Side-chain swaps in a nanobody against a bacterial MaoC family dehydratase

The target, a MaoC family dehydratase: MGQSGLDYVKVGEVFKFSKTVGEADVTLFAGLTGDFSDTHINEQYMQEKSSLGTRIAHGALLVGYMSTVSTHSIAHIIHREGLSDFPVSGGYDRIRFLRPTFLGDTVTVSYEVTEVDREAGRSYAKQEVVNQRGELLAVGTHVMRWAGKLHTTGAA

The starting nanobody: EVQLVESGGGLVQAGGSLRLSCAASGFTFSITKMDWYRQAPGKQRVVVASITTSGVPYYSNSVKGRFTISRDNAKNTVYLQMNSLKPEDTAVYYCAAEEVDLDEAKPYKYWGQGTQVTVSS

Computed backbone of the complex, before any changes:
């Protein structure tokens, strides 16, 4: 039993989250963020002006789902007694949006731990978003930091 | 150079099973999404199953429950276990690798030569 929550993070573990992207998801995300681009909210515009032929979800909405899975990835750890630290999202590296996400698509977001760096107090995970047709919609790398009093200087 | 070599095809009676294999080389297999497609005579090539680098599978509705995709990163090989085969499963089966160009933010695919699967009634 290690004292750091990072001791419980295992390379190769995979976590998943799936949902259908509906009208409400896109509308609420637009309202929350202020991103009212015609691309996301104006069906007639997309039919007339785009080769896509219909509205698409914000790419950044998928990053929100990536955040959901990152929370799931540490759920089995964070309530253990005797932890010396706690997890904080350290960011995302090289997020790329590869294909459009259409309203009505069911997306599956995966989170696979690829590296644990005990000296830096970090773990890294590969994230992928796929739709119901098996098409890759987005990729990125998530960085999880484990922070505590023992990590307040030089350890962050 | 990327190479994808399928094997395991053949003739089988309806209700039978086959296991397809695809040996991959020329790219980092463990970080590449792998797919199985099939093309029946006179039809378009369509996806049958996919498996992400993290092992998350997808199956088309026509094969769900009967086919299982898996990968062995140590052997750089992807498999398609095909059970309860039907005559409509007759097709050339193709292995595909999907790479992501992070600088251009787009995917692209490499294809194998295909292996014939024929299911007799």
């Amino acid at each position: 039993m290690g004292q750091s929550g990072l001791d419980y993070v295992k390379v190769g573990e995979v976590f998943k989250f799936s949902k259908t992207v509906g009208e409400a998801d896109v509308t609420l995300f637009a309202g929350l963020t202020g991103d009212f681009s015609d691309t996301h909210i104006n069906e007639q515009y997309m039919q007339e002006k785009s080769s896509l032929g219909t509205r698409i979800a914000h790419g950044a909405l998928l990053v929100g789902y990536m955040s959901t899975v990152s929370t799931h990835s540490i759920a089995h750890i964070i309530h253990r007694e005797g932890l010396s630290d706690f997890p904080v999202s350290g960011g995302y590296d090289r997020i790329r949006f590869l294909r459009p996400t259409f309203l009505g698509d069911t997306v599956t977001v995966s989170y696979e731990v690829t590296e644990v760096d005990r000296e830096a107090g970090r773990s890294y995970a590969k994230q992928e978003v796929v739709n119901q047709r098996g098409e890759l919609l987005a990729v990125g790398t998530h960085v999880m930091r484990w922070a505590g009093k023992l990590h307040t200087t030089g350890a962050a | 150079e990327v190479q994808l070599v399928e094997s395991g095809g053949g003739l089988v009676q309806a209700g039978g099973s086959l296991r397809l294999s695809c040996a991959a080389s020329g790219f980092t297999f463990s970080i590449t999404k792998m797919d199985w497609y099939r093309q029946a005579p006179g039809k378009q090539r369509v996806v049958v199953a996919s498996i992400t680098t993290s092992g998350v599978p997808y199956y088309s509705n026509s094969v769900k429950g009967r086919f299982t995709i898996s990968r062995d990163n140590a052997k750089n090989t992807v498999y398609l276990q095909m059970n309860s085969l039907k005559p409509e499963d007759t097709a050339v089966y193709y292995c595909a690798a999907e790479e992501v160009d992070l600088d251009e933010a787009k995917p692209y695919k490499y294809w194998g030569q295909g292996t014939q699967v024929t299911v007799s009634s």

The site spans target strands and adjoining loops. The binder's CDR2 meets target K16, E112, K126, E128 and the Q132–G134 loop, while CDR3 lies along target R94, R96, L98 and R99. Numbering is sequential along each chain, with no antibody scheme.

However plausible, all structures and binding effects here are computed, not measured. Every swap is in the binder, and each mutant is built from and compared with the template, the best design so far.

1. Binder T53 rests against target K126 and E128 and hydrogen-bonds to both. Would T53S disrupt predicted binding? No, it greatly enhances it, and this mutant becomes the template. Serine keeps both side-chain bonds but gives up the packing and a backbone bond, while binder K109 no longer sits near target R99. Threonine's extra methyl may crowd this polar spot.

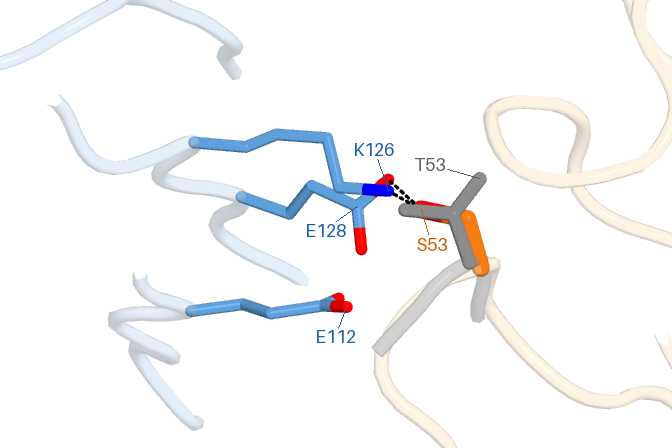
T53S beside target E112, K126 and E128, with the old side chain gray, the new one orange and target residues blue. The close-ups each come from a single predicted structure, whose polar contacts are dashed; the text goes by what most predictions agree on, which may be fewer bonds.

2. Binder V100 nestles against target L98 and V139. Is any binding benefit expected from V100D? None: it is a large predicted liability. No reliable placement of the binder emerges, probably because a carboxylate is costly to bury against hydrophobic side chains.

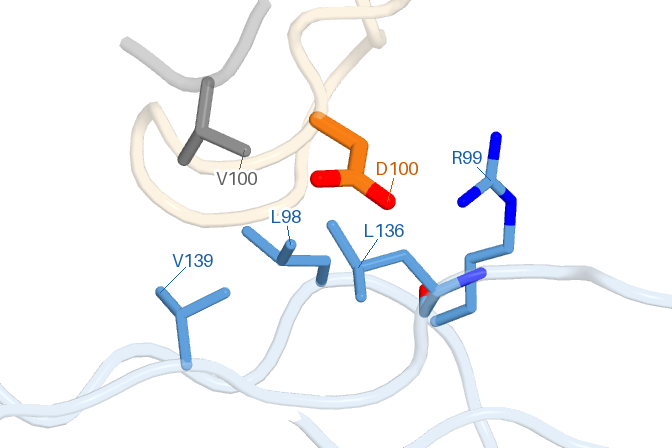
V100D, overlaid on the template's pose, with target L98, R99, L136 and V139.

3. Binder S54 hydrogen-bonds to target E112, and binder P107 touches target L98 and R99. Is S54Q+P107W predicted to bind better than the template? No, it comes out poorer. Glutamine bonds to target S110 and the K126 backbone, tryptophan keeps proline's partners, and binder K109 again approaches target R99. Bulk or repulsion may outweigh the new bonds.

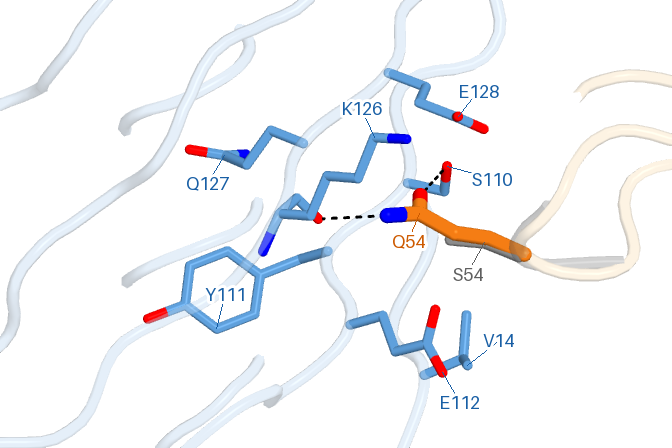
S54Q with target S110, E112, K126 and E128.

4. Binder A105 touches target R96, and binder P107 lies against L98 and R99. What does A105M+P107A do to predicted affinity? It reduces it sharply, leaving no dependable model of the complex. Methionine may crowd R96, or losing proline may loosen CDR3.

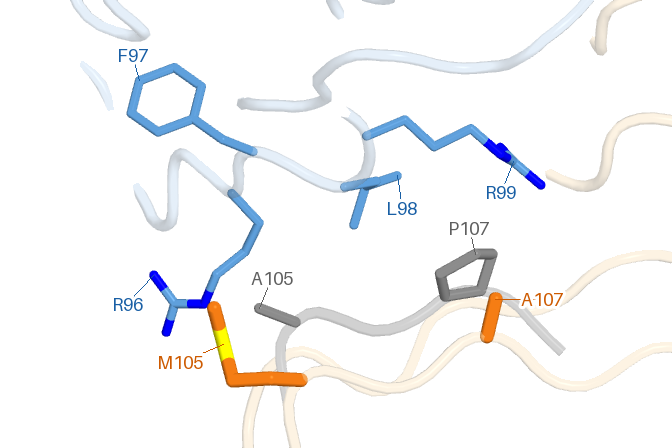
A105M+P107A, overlaid on the template's pose, with target R96, F97, L98 and R99.

5. Binder S53 bonds to target K126 and E128, while binder P107 meets L98 and R99. Would S53I+P107L be expected to bind more weakly or more strongly? More weakly, most likely. Leucine keeps proline's partners, while isoleucine trades both side-chain hydrogen bonds for packing and a backbone bond. The missing hydroxyl is a plausible cause.

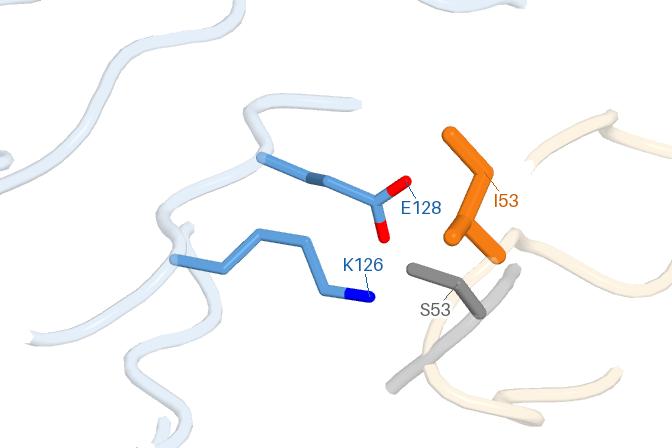
S53I with target K126 and E128.

6. Binder L102 touches target R94 and bonds through its backbone to R96; binder P107 contacts L98 and R99. Would L102W+P107L disrupt modelled binding? No, it enhances it, and both swaps enter the template. Tryptophan keeps the backbone bond and spreads over target R94, I95, R96, V139 and G140, while L107 retains proline's partners. Binder S54 gains bonds to target E128, though binder A105 leaves R96. The broad ring plausibly helps, but neither swap is tested alone.

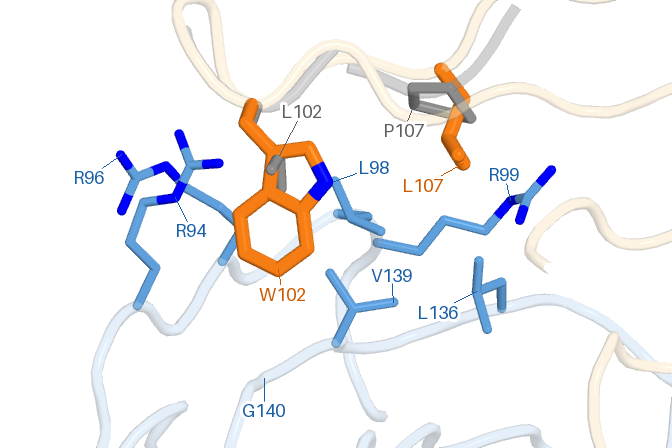
L102W+P107L with target R94, R96, L98, R99, V139 and G140.

7. Binder S53 bonds to target K126 and E128, and binder W102 covers the patch around R94 and V139. Does S53H+W102D bring any predicted benefit? None; it is a severe liability, and the binder's position becomes uncertain. Histidine may be too large, and aspartate probably cannot replace the ring's surface.

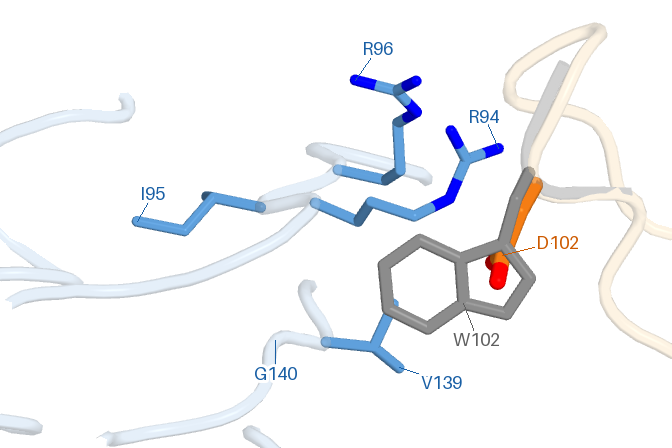
W102D with target R94, I95, R96, V139 and G140.

8. Binder S53 offers its hydroxyl to target K126 and E128. Is the S53Y version a better binder in the prediction? No, it is far poorer, with no trustworthy bound arrangement. Tyrosine also has a hydroxyl, but its ring probably carries it beyond these partners and crowds the site.

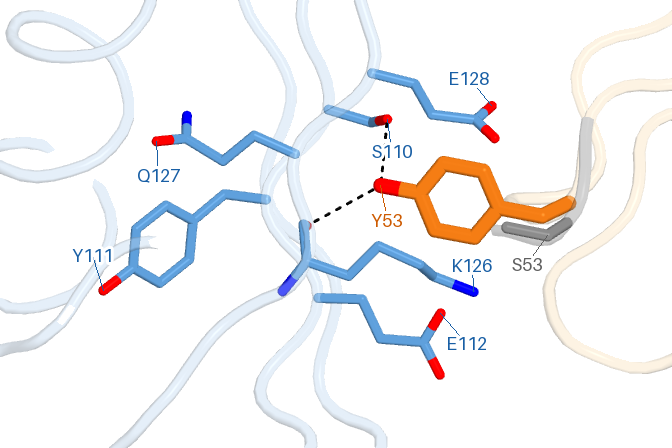
S53Y with target S110, E112, K126 and E128.

9. Binder I31 only grazes target K126 and E128, and binder T52 brushes E128 and V130. What does I31D+T52D do to computed affinity? It reduces it. D31 forms a salt bridge with K126, while D52 bonds to target S110 but presses against negatively charged E128. Binder S54 loses its bonds to E128. Repulsion at position 52 may outweigh the bridge.

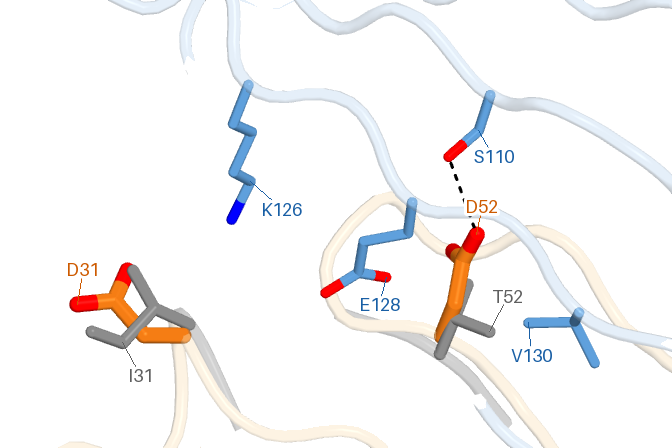
I31D+T52D with target S110, K126, E128 and V130.

10. Binder S53 pairs with target K126 and E128, and binder W102 lies across R94, R96 and their neighbors. Would S53H+W102E bind more weakly or more strongly in the model? Much more weakly. Histidine bonds only to E128, and binder S54 loses its bond to target E112. Glutamate forms salt bridges with target R94 and K126 but leaves I95, V139 and G140. Charge pairing apparently cannot repay these losses.

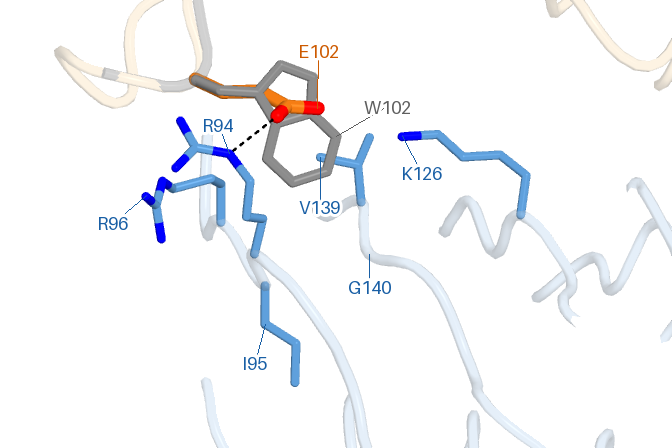
W102E with target R94, R96, K126 and V139.

11. Binder S50 scarcely reaches target G134, while binder Y58 leans on Q132, R133 and G134. Is any binding benefit predicted from S50R+Y58D? None, and the cost is large. Arginine bonds to the R133 backbone and touches G134, but aspartate loses Q132. Lost aromatic packing may be responsible, as may arginine's bulk.

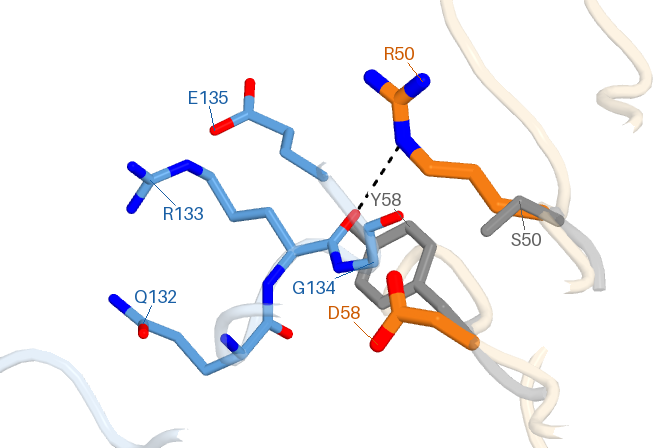
S50R+Y58D with target Q132, R133, G134 and E135.

12. Binder S54 now hydrogen-bonds to both target E112 and E128. Is the S54Y mutant expected to outbind the template? No, it fares far worse. Tyrosine contacts target V14, K16, S110 and E128 but makes none of serine's bonds, and binder V56 loses K16. Extra packing seems a poor substitute for this polar network.

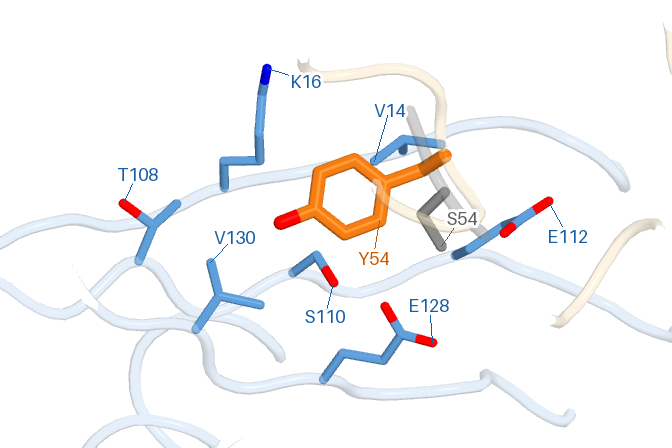
S54Y with target V14, K16, S110, E112 and E128.

13. Binder S53 bonds to target K126 and E128, and binder V100 sits against L98 and V139. What does S53H+V100S do to predicted affinity? It lowers it steeply, and no convincing complex results. Crowding at 53 and a polar group at hydrophobic 100 could each contribute.

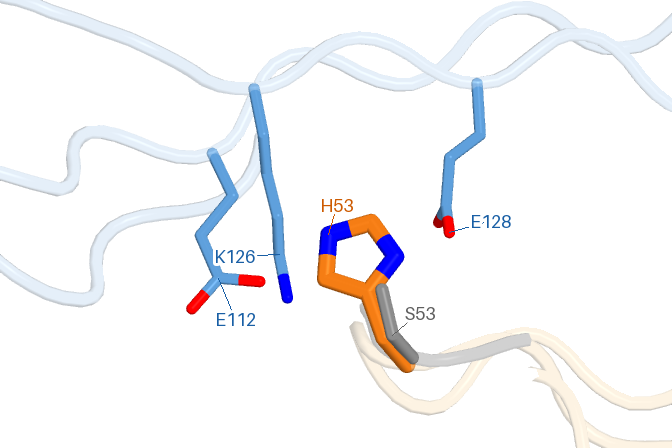
S53H, overlaid on the template's pose, with target E112, K126 and E128.

14. Binder T52 lightly contacts target E128 and V130, and binder L107 rests on L98 and R99. Would T52D+L107T weaken or strengthen predicted binding? It weakens it greatly. Aspartate again bonds to target S110 beside E128, and binder S54 again loses its E128 bonds. Threonine keeps only L98. Repulsion and reduced packing probably add together.

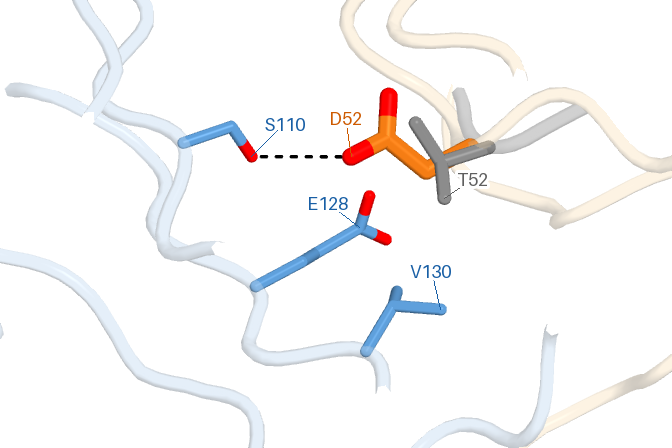
T52D with target S110, E128 and V130.

15. Binder I31 skims target K126 and E128, while binder Y108 has no lasting target contact. Would I31D+Y108I disrupt predicted binding? No, it enhances it, and both swaps join the template. D31 forms its salt bridge with K126, this time without D52, and binder K109 no longer lies near target R99. The bridge is a likely contributor. I108 also lacks a steady partner, so contacts cannot explain any part it plays.

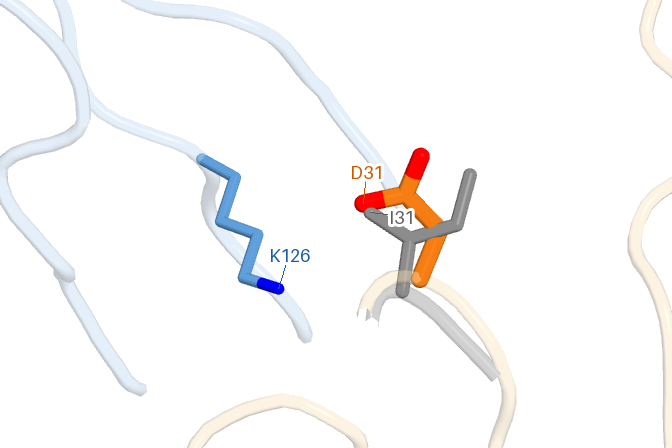
I31D with target K126.

16. Binder V100 touches target L98 and V139, and binder W102 covers R94, R96 and V139. Is any benefit expected from V100Y+W102E? None; it is a major predicted liability. Tyrosine contacts R96 and L98, and glutamate forms a salt bridge with R96 but loses the backbone bond. Neither reaches V139, suggesting that covering this hydrophobic patch matters.

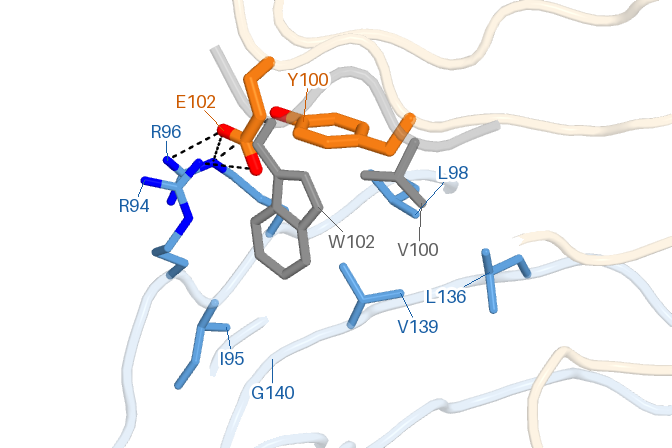
V100Y+W102E with target R94, R96, L98 and V139.

The best design overall is mutant 15, which carries I31D+T53S+L102W+P107L+Y108I and is predicted to bind far better than the start.

Its sequence: EVQLVESGGGLVQAGGSLRLSCAASGFTFSDTKMDWYRQAPGKQRVVVASITSSGVPYYSNSVKGRFTISRDNAKNTVYLQMNSLKPEDTAVYYCAAEEVDWDEAKLIKYWGQGTQVTVSS

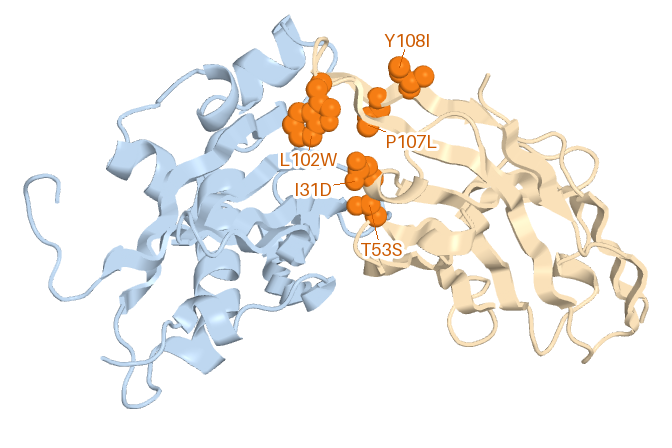
The final complex, with the target pale blue, the binder pale orange and side chains differing from the start as orange spheres.

Against target E112, K126 and E128, the predictions favor small hydroxyl side chains: serine at binder 53 and 54, with threonine retained at 52. Aspartate appears to suit binder 31, where it reaches K126. In CDR3 they favor nonpolar coverage: valine at 100 on target L98 and V139, tryptophan at 102 across R94, R96 and V139, and leucine at 107 on L98 and R99. Binder Y58 stays against the target's Q132–G134 loop. Binder K33, V56 and E98 also make contacts but are untested.

The predictions disfavor larger side chains at 53 or 54 and aspartate at 100. On the less certain evidence of paired swaps, they also argue against acids at 52, 58 and 102, even where a salt bridge forms.